# Side-chain edits in a minibinder against a TrmB C-terminal domain-containing protein

The starting design is a 78-residue minibinder that lays two helices against its target, a transcription regulator TrmB C-terminal domain-containing protein from the Microgenomates group, possibly a single domain of it.

Target sequence: MNNPIASGAQVFFGAEAIKGIYKQTLEAKSLNIVCLSENYAKVIGSFFDKEYGPELFGSKIMTREILPDSQVNRRDAAKKDGVKNAVRFLKVGKPSESDYMLYGETAVLISYNPDSPFAVVVTDKDMVSNLINQFEALWKCLS

Starting design: DDDREQLKELLELLFEVFIQLIELLSGGSGDDDEKGEKVDKVARLFKDMKRVIKEVIEQMKDDDDDDDDDDDADDDDD

Here is the predicted structure of the unmutated complex.
Amino acid sequence: MNNPIASGAQVFFGAEAIKGIYKQTLEAKSLNIVCLSENYAKVIGSFFDKEYGPELFGSKIMTREILPDSQVNRRDAAKKDGVKNAVRFLKVGKPSESDYMLYGETAVLISYNPDSPFAVVVTDKDMVSNLINQFEALWKCLS
Amino acid sequence: DDDREQLKELLELLFEVFIQLIELLSGGSGDDDEKGEKVDKVARLFKDMKRVIKEVIEQMKDDDDDDDDDDDADDDDD
Repeated sequence: MNNPIASGAQVFFGAEAIKGIYKQTLEAKSLNIVCLSENYAKVIGSFFDKEYGPELFGSKIMTREILPDSQVNRRDAAKKDGVKNAVRFLKVGKPSESDYMLYGETAVLISYNPDSPFAVVVTDKDMVSNLINQFEALWKCLS
Repeated sequence: DDDREQLKELLELLFEVFIQLIELLSGGSGDDDEKGEKVDKVARLFKDMKRVIKEVIEQMKDDDDDDDDDDDADDDDD
């Protein structure tokens, strides 16, 4: 059981903490994901592709992903159920060093700095609401 | 259009989220060095987010030229 987040936000350090936080998102009914990074494998290895992804996309969880616009990502997205697992694409000039996810009243911000990887879990309602508004605006613009 | 203007407004709100997050994380315990490291890490996260929003705004100009003031995006006089 993770420590309670009494202050509305908490930082967790290290690759294993990041994997644990990913696993917690599997309790969501729906999950919004901005995954514009390319360096996650340097931090969590094959965990995302071989463990988390198959579990997430094989579940009942509804997802909306914003991914880099690439032939690989478009091919991989075409394999998903387009209604349950919606994907939209953004052309980026430079890969992000971080990703973020929103579910329920929780936001997760993940940094893939190989020297000091960390995640911030945010449960402060005003901050989560602002991040949700940001995601909805990005999602709408990419339609 | 309204979508581009909404994104520009969200850039302003992103800074407020950054400050609030720093205050929440610093309001716990820890020494000044630990707080400084958290500030630096969070600042990098929000710099990434800001860049992504700006990239979307720029790509909307390329796809649809409804924003008649596209030259003003680079004209900071500071």

The binder's first helix follows the target helix from Met127 to Cys141 and reaches the strand at Ala9 to Val11. Its second helix crosses the target's strands near Phe118, Leu109 and Tyr100, ending near Leu90 and Cys141. All structures and effects on binding are computed estimates, and none has been tested by experiment.

Each variant is compared with the parent sequence, the best design at that point. Edited positions always belong to the binder.

## Glu55→Asp

Glu55, in the second helix, only grazes target Lys91, Val92 and Gly93. Predicted affinity is higher with aspartate, and this edit is carried forward. Asp55 rests against target Leu90, suggesting that the shorter side chain fits more closely here while keeping its charge.

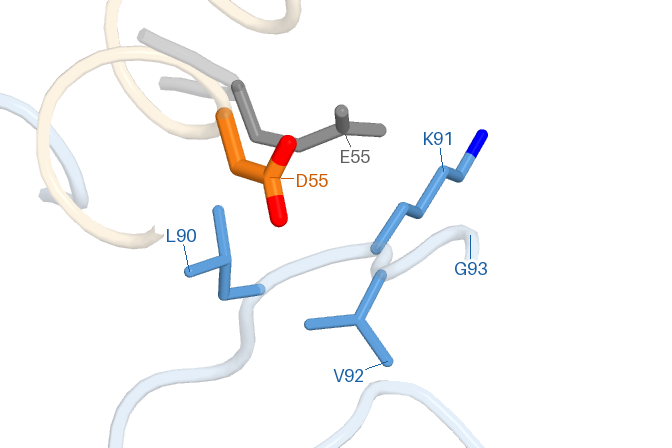
Glu55→Asp beside target Leu90, Lys91, Val92 and Gly93, with the old side chain gray, the new one orange and target residues blue. Throughout, dashed lines are the polar contacts of just the one model drawn; the text follows the consensus of the predictions, so the two can differ.

## Asp3→Lys

Near the start of the first helix, Asp3 lies against target Lys140 and Cys141 and forms a salt bridge with the lysine. The variant ranks lower and is set aside. Lys3 makes no lasting contact, probably because the edit turns an attraction to target Lys140 into a repulsion.

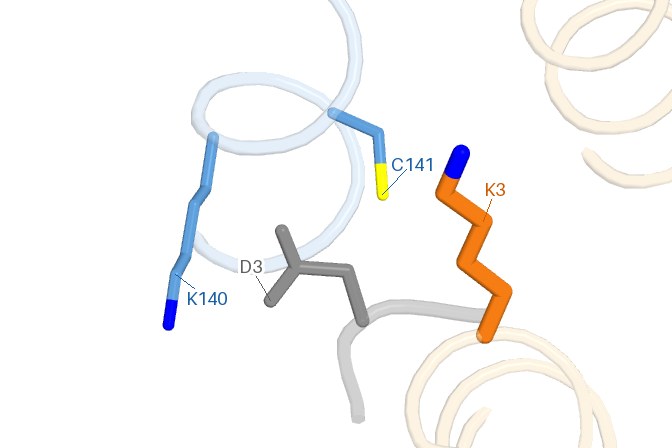
Asp3→Lys with target Lys140 and Cys141.

## Leu10→Met/Leu21→Phe/Asp55→Lys

In the first helix, Leu10 meets target Gln134, and Leu21 sits on target Val120 and Met127. Asp55 touches target Leu90. Together the edits rank much lower, and the parent sequence stays. The complex has no reliably modeled arrangement. Crowding by the phenylalanine ring and charge reversal at position 55 are both possible causes, but neither is isolated.

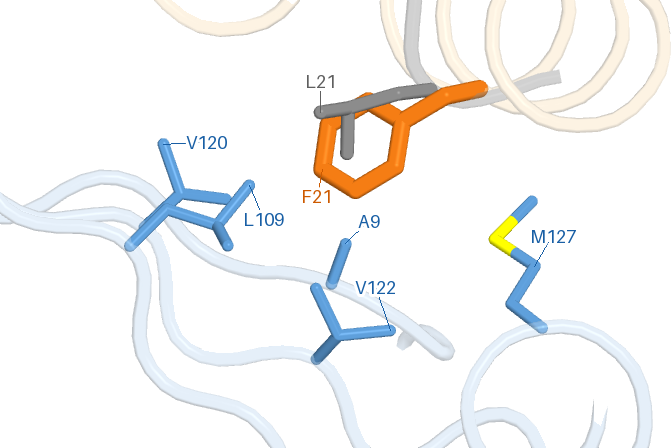
Leu21→Phe with target Ala9, Leu109, Val120, Val122 and Met127.

## Leu10→Glu

Leu10 presents a nonpolar side chain to the polar Gln134 on the target helix. With glutamate, predicted affinity is much higher, and the variant becomes the parent sequence.

Glu10 still lies against Gln134. Elsewhere, binder Leu7 gains contact with target Leu138, and binder Gln20 hydrogen-bonds to target Asn130. A carboxylate may suit this amide-rich surface better than leucine and let the helix settle, although these modest contact changes do not fully explain the size of the gain.

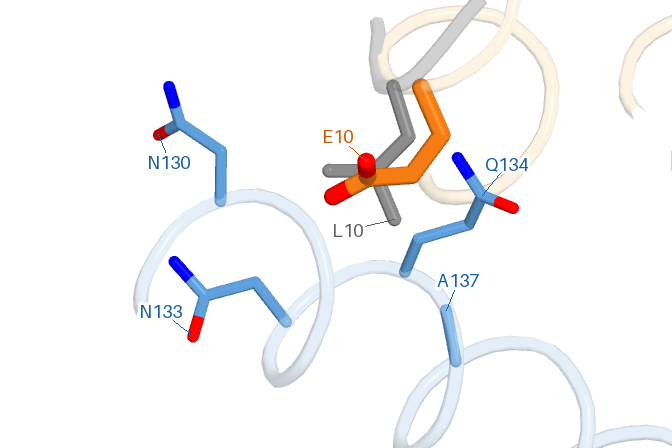
Leu10→Glu with target Asn130, Asn133, Gln134 and Ala137.

## Leu25→Tyr/Asp48→Leu/Gln59→Met

Leu25, late in the first helix, covers target Ala9, Gln10, Val11 and Val120. In the second helix, Asp48 hydrogen-bonds to target Ser96, Ser98 and the backbone of Glu97 and Ser98. Gln59 bonds to the backbone of target Phe89 and Lys91 and touches Leu90.

This combination ranks far lower and is dropped. Its placement on the target is uncertain. Leucine and methionine cannot reproduce those side-chain hydrogen bonds, and tyrosine may be too bulky, but their individual costs are unknown.

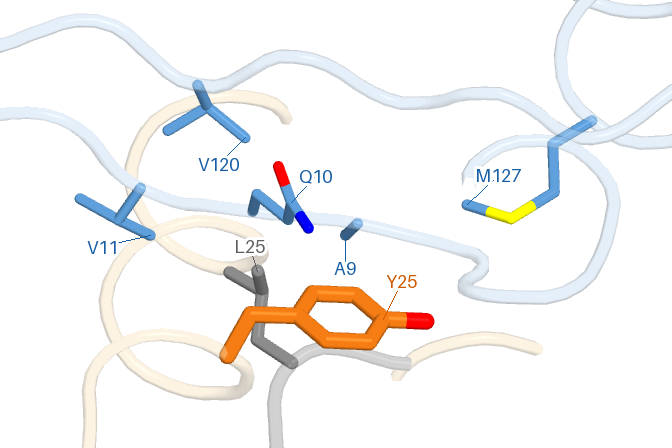
Leu25→Tyr with target Ala9, Gln10, Val11, Val120 and Met127.

## Asp1→Ser/Val17→Met/Gly28→Asn

Neither Asp1, at the amino terminus, nor Gly28, at the end of the first helix, makes steady contact with the target. Val17 rests on target Met127 and Asn130. The variant ranks higher, and all three edits enter the parent sequence.

Met17 keeps valine's contacts and also reaches target Leu131. Asn28 hydrogen-bonds to target Ser7 and the Ala9 backbone, binder Lys38 now meets target Val11, and Ser1 stays free. Deeper nonpolar packing and new polar contacts could each contribute, so the gain belongs to the set.

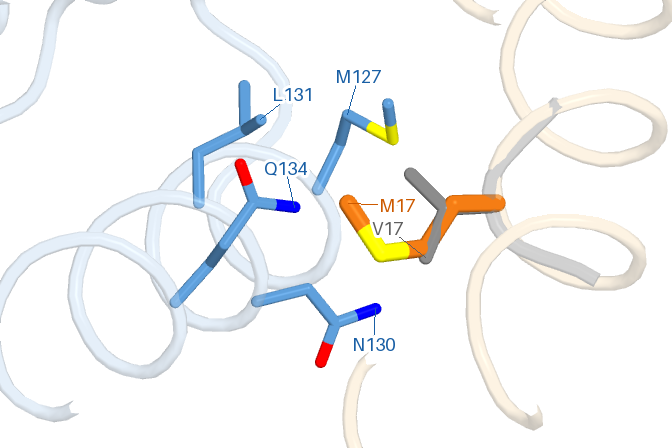
Val17→Met with target Met127, Asn130, Leu131 and Gln134.

## Leu21→Val/Met49→Gln/Asp62→Glu

Leu21 contacts target Val120 and Met127, while Met49, midway along the second helix, lies on target Tyr100, Leu109 and Leu131. Asp62 has no regular partner. Predicted affinity is lower, so the parent sequence is kept.

Val21 retains only Met127. Gln49 touches Tyr100 and hydrogen-bonds to target Gln134 but loses both leucines, and Glu62 remains unengaged. The new bond apparently fails to repay the lost hydrophobic packing.

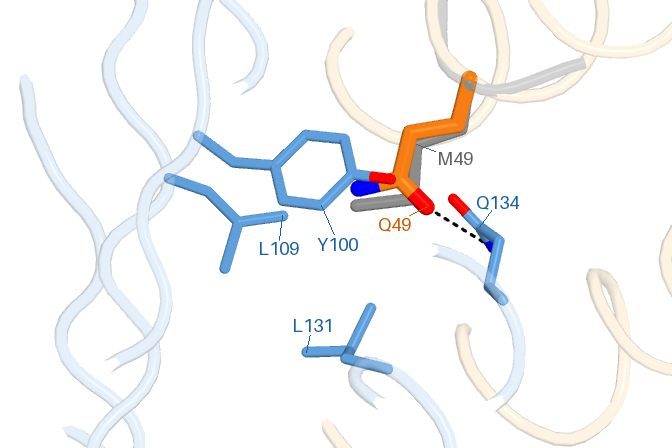
Met49→Gln with target Tyr100, Leu109, Leu131 and Gln134.

## Gln20→Arg

Gln20, in the first helix, now hydrogen-bonds to target Asp124 and leans on Met127. The arginine variant ranks about level with the parent sequence and is not adopted. Arg20 forms a salt bridge with Asp124 and keeps Met127, but the contacts of binder Asn28 and Lys38 disappear. Those losses, or the cost of stripping water from the charges, may offset the bridge.

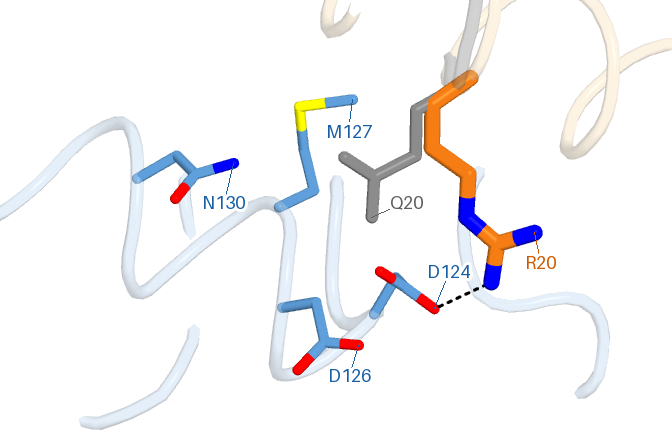
Gln20→Arg with target Asp124, Asp126, Met127 and Asn130.

## Asp3→Val/Leu21→Trp/Met60→Phe

Asp3 pairs with target Lys140 and touches Cys141, which Met60 also meets from the second helix. Leu21 sits on target Val120 and Met127. Predicted affinity is much lower, and the edits are discarded.

Val3 keeps its packing without the salt bridge, and Phe60 stays on Cys141. Trp21 extends to target Ala107, Leu109, Val122 and Leu131, yet binder Gln6, Met17 and Leu24 each lose contact with a target partner. The large ring may displace the first helix, though the other edits could share the cost.

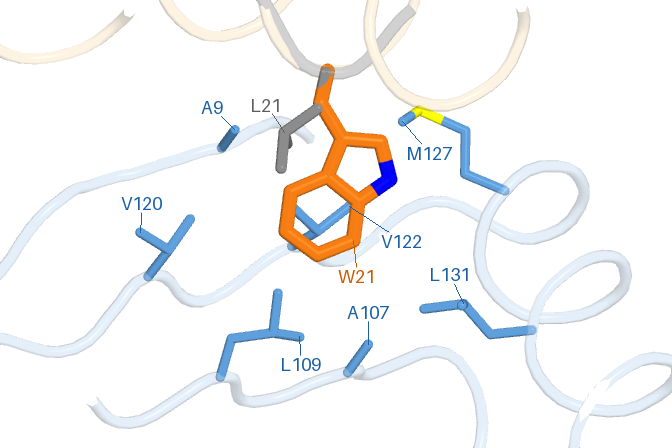
Leu21→Trp with target Ala9, Ala107, Leu109, Val120, Val122, Met127 and Leu131.

## Leu14→Gln

Leu14, in the first helix, just brushes target Gln134. Predicted affinity is essentially unchanged, and leucine is retained. Gln14 is equally marginal, which probably explains the tolerance. Binder Asn28 loses its bond to target Ala9, and binder Leu45 leaves target Ser111, without evident penalty.

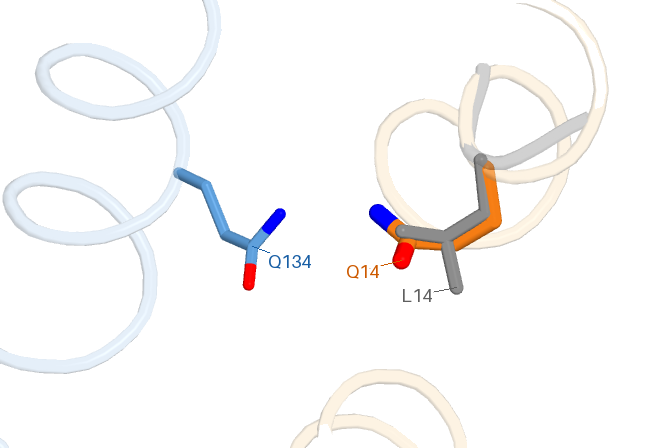
Leu14→Gln with target Gln134.

## Leu25→His/Asn28→Gln/Met49→Thr

Leu25 covers target Ala9 to Val11, and Asn28 bonds to target Ser7 and the Ala9 backbone. Met49 fills the patch at target Tyr100, Leu109 and Leu131. The variant ranks far below the parent sequence and is rejected. No dependable binding geometry emerges, perhaps because both helices exchange a hydrophobic contact residue for a more polar one.

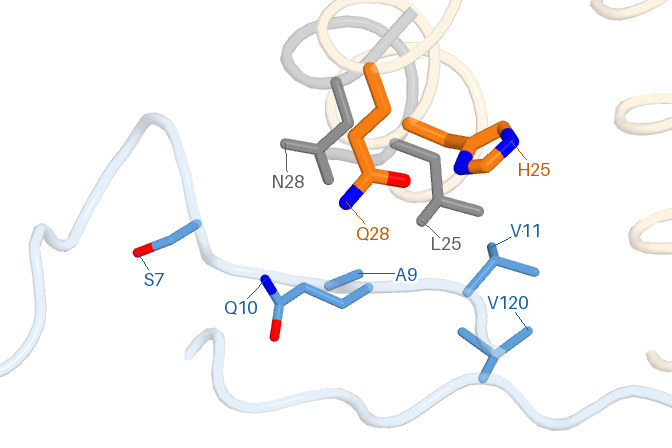
Leu25→His and Asn28→Gln with target Ser7, Ala9, Gln10, Val11 and Val120.

## Met49→Thr

Here Met49, with its contacts to target Tyr100, Leu109 and Leu131, is edited alone. Predicted affinity is lower, and methionine stays.

Thr49 leaves that patch and only skims target Gln134. Binder Lys38 also loses target Val11, while binder Lys41 and Asp48 lose bonds to target Ser116 and Ser96, respectively. Together with the glutamine variant, this suggests a need for both length and nonpolar character. The drop is smaller than in the preceding variant, implying an added cost there from position 25, position 28 or both.

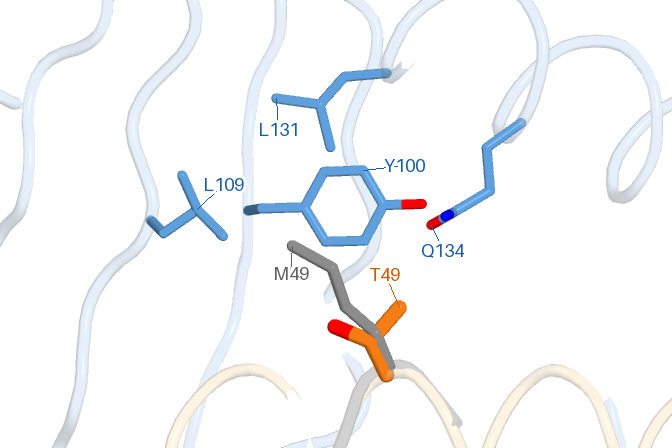
Met49→Thr with target Tyr100, Leu109, Leu131 and Gln134.

## Gln20→Arg/Leu25→Asn/Asp55→Met

Gln20 contacts target Asp124 and Met127, Leu25 lies along target Ala9 to Val11, and Asp55 meets target Leu90. These edits rank lower and are not kept.

Arg20 again bridges to Asp124. Asn25 trades leucine's packing for a hydrogen bond to the Ala9 backbone, Met55 shifts to target Val92, and binder Asp48 loses its bond to target Ser96. Because Arg20 alone is neutral, positions 25 and 55 are the likelier sources of the decline.

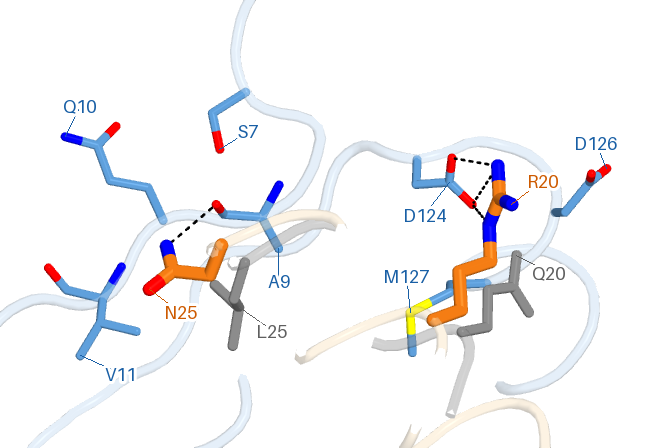
Leu25→Asn and Gln20→Arg with target Ser7, Ala9, Gln10, Val11, Asp124, Asp126 and Met127.

## Leu7→Glu

Leu7, early in the first helix, nestles against target Ala137, Leu138 and Cys141. Glutamate gives a similar rank, leaving the parent sequence in place.

Glu7 makes no stable contact, binder Asp3 loses its salt bridge, and binder Gln6 leaves target Ala137. However, binder Glu10 now hydrogen-bonds to target Gln134, which binder Leu13 also touches. The helix may compensate by shifting its grip toward that glutamine.

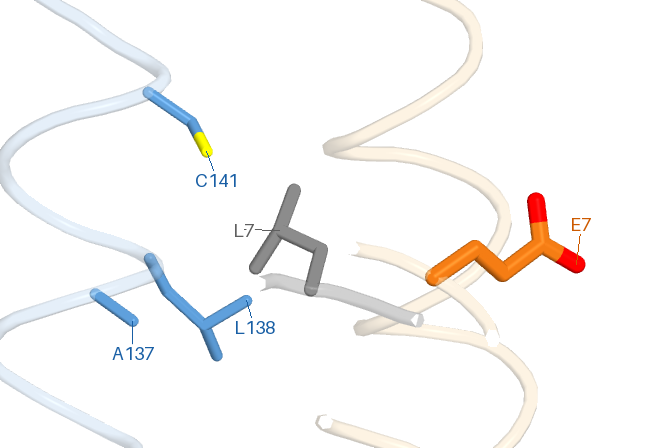
Leu7→Glu with target Ala137, Leu138 and Cys141.

## Lys41→Gln/Asp48→Ala/Gln59→Lys

Along the second helix, Lys41 lies on target Phe13 and Phe118 and hydrogen-bonds to Ser116. Asp48 bonds to target Ser96 through Ser98, and Gln59 to the backbone of target Phe89 and Lys91. The variant has lower predicted affinity and is passed over.

Gln41 keeps only Phe118, Ala48 scarcely reaches the serines, and Lys59 moves to target Leu142. Lost hydrogen bonds are a plausible cause, although no single edit can be blamed.

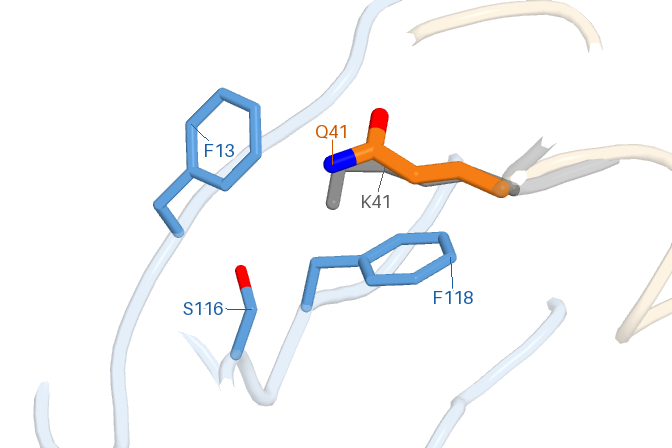
Lys41→Gln with target Phe13, Ser116 and Phe118.

## Lys38→Leu/Lys41→Tyr/Val56→Thr

In the second helix, Lys38 touches target Val11, and Lys41 contacts target Phe13, Phe118 and Ser116. Val56 sits among target Leu90, Leu138 and Leu142. The ranking is about the same, and the parent sequence stands.

Leu38 hardly reaches Val11, and binder Asn28 loses its hydrogen bonds. Tyr41 keeps both phenylalanines without the Ser116 bond, while Thr56, similar in shape to valine, keeps Leu138 and Leu142. Enough packing may survive, or opposing effects may cancel.

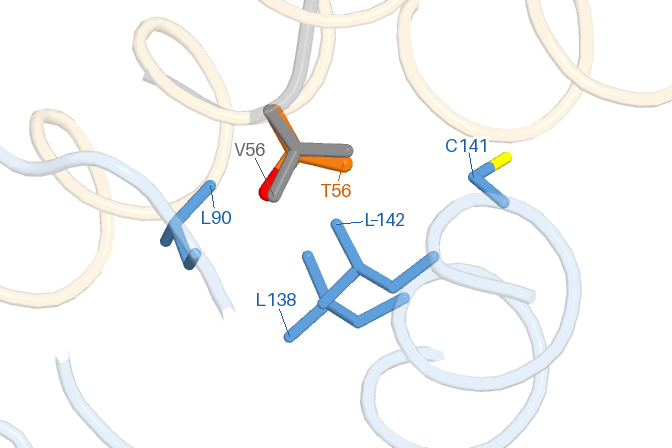
Val56→Thr with target Leu90, Leu138, Cys141 and Leu142.

## Gln20→Leu

Gln20 offers a hydrogen bond to target Asp124 and packing against Met127. Leucine leaves predicted affinity little changed and is not taken up. Leu20 keeps Met127 but gives up the bond, and binder Lys38 loses target Val11. Since glutamine, arginine and leucine rank alike, pairing with Asp124 appears dispensable.

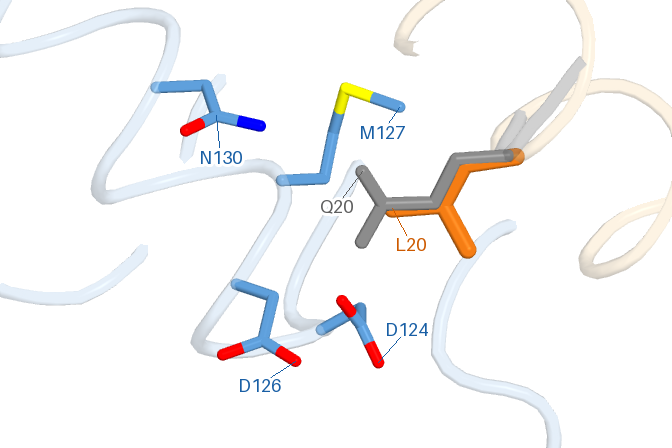
Gln20→Leu with target Asp124, Asp126, Met127 and Asn130.

## The resulting design

The best design carries Asp1→Ser/Leu10→Glu/Val17→Met/Gly28→Asn/Glu55→Asp. It ranks much higher than the starting design, and its interface is modeled with confidence.

Final sequence: SDDREQLKEELELLFEMFIQLIELLSGNSGDDDEKGEKVDKVARLFKDMKRVIKDVIEQMKDDDDDDDDDDDADDDDD

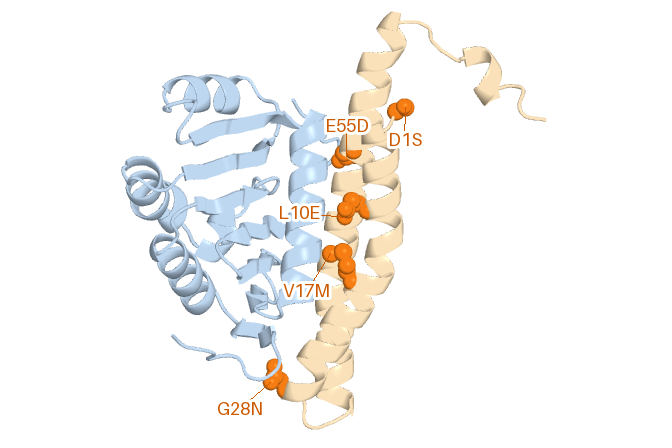
The final complex, with the target pale blue, the binder pale orange and side chains that differ from the start as orange spheres.

## What the predictions favor for this target

The predictions favor a hydrophobic center bordered by polar contacts. Binder position 49 does best with a long nonpolar side chain reaching target Tyr100, Leu109 and Leu131. Binder Met17, Leu21 and Leu25 extend that packing across target Met127, Val120 and Ala9 to Val11. Every variant replacing Leu21 or Leu25 ranks lower, though always with other edits present. Binder Leu45 and Val52 also pack in the center but are untested.

At the border, single edits support acidic binder residues: glutamate at 10 beside target Gln134, aspartate at 55 beside target Leu90, and aspartate at 3 opposite target Lys140. Combined edits suggest keeping the hydrogen-bonding binder Asp48 and Gln59. Binder positions 7, 14 and 20 accept the substitutions tried, without gain.

The predictions argue against lysine at binder position 3 and short or polar residues at 49 and, less certainly, against aromatic bulk at 21 or polar replacements at 25. An added salt bridge or a larger contact patch does not by itself raise predicted affinity.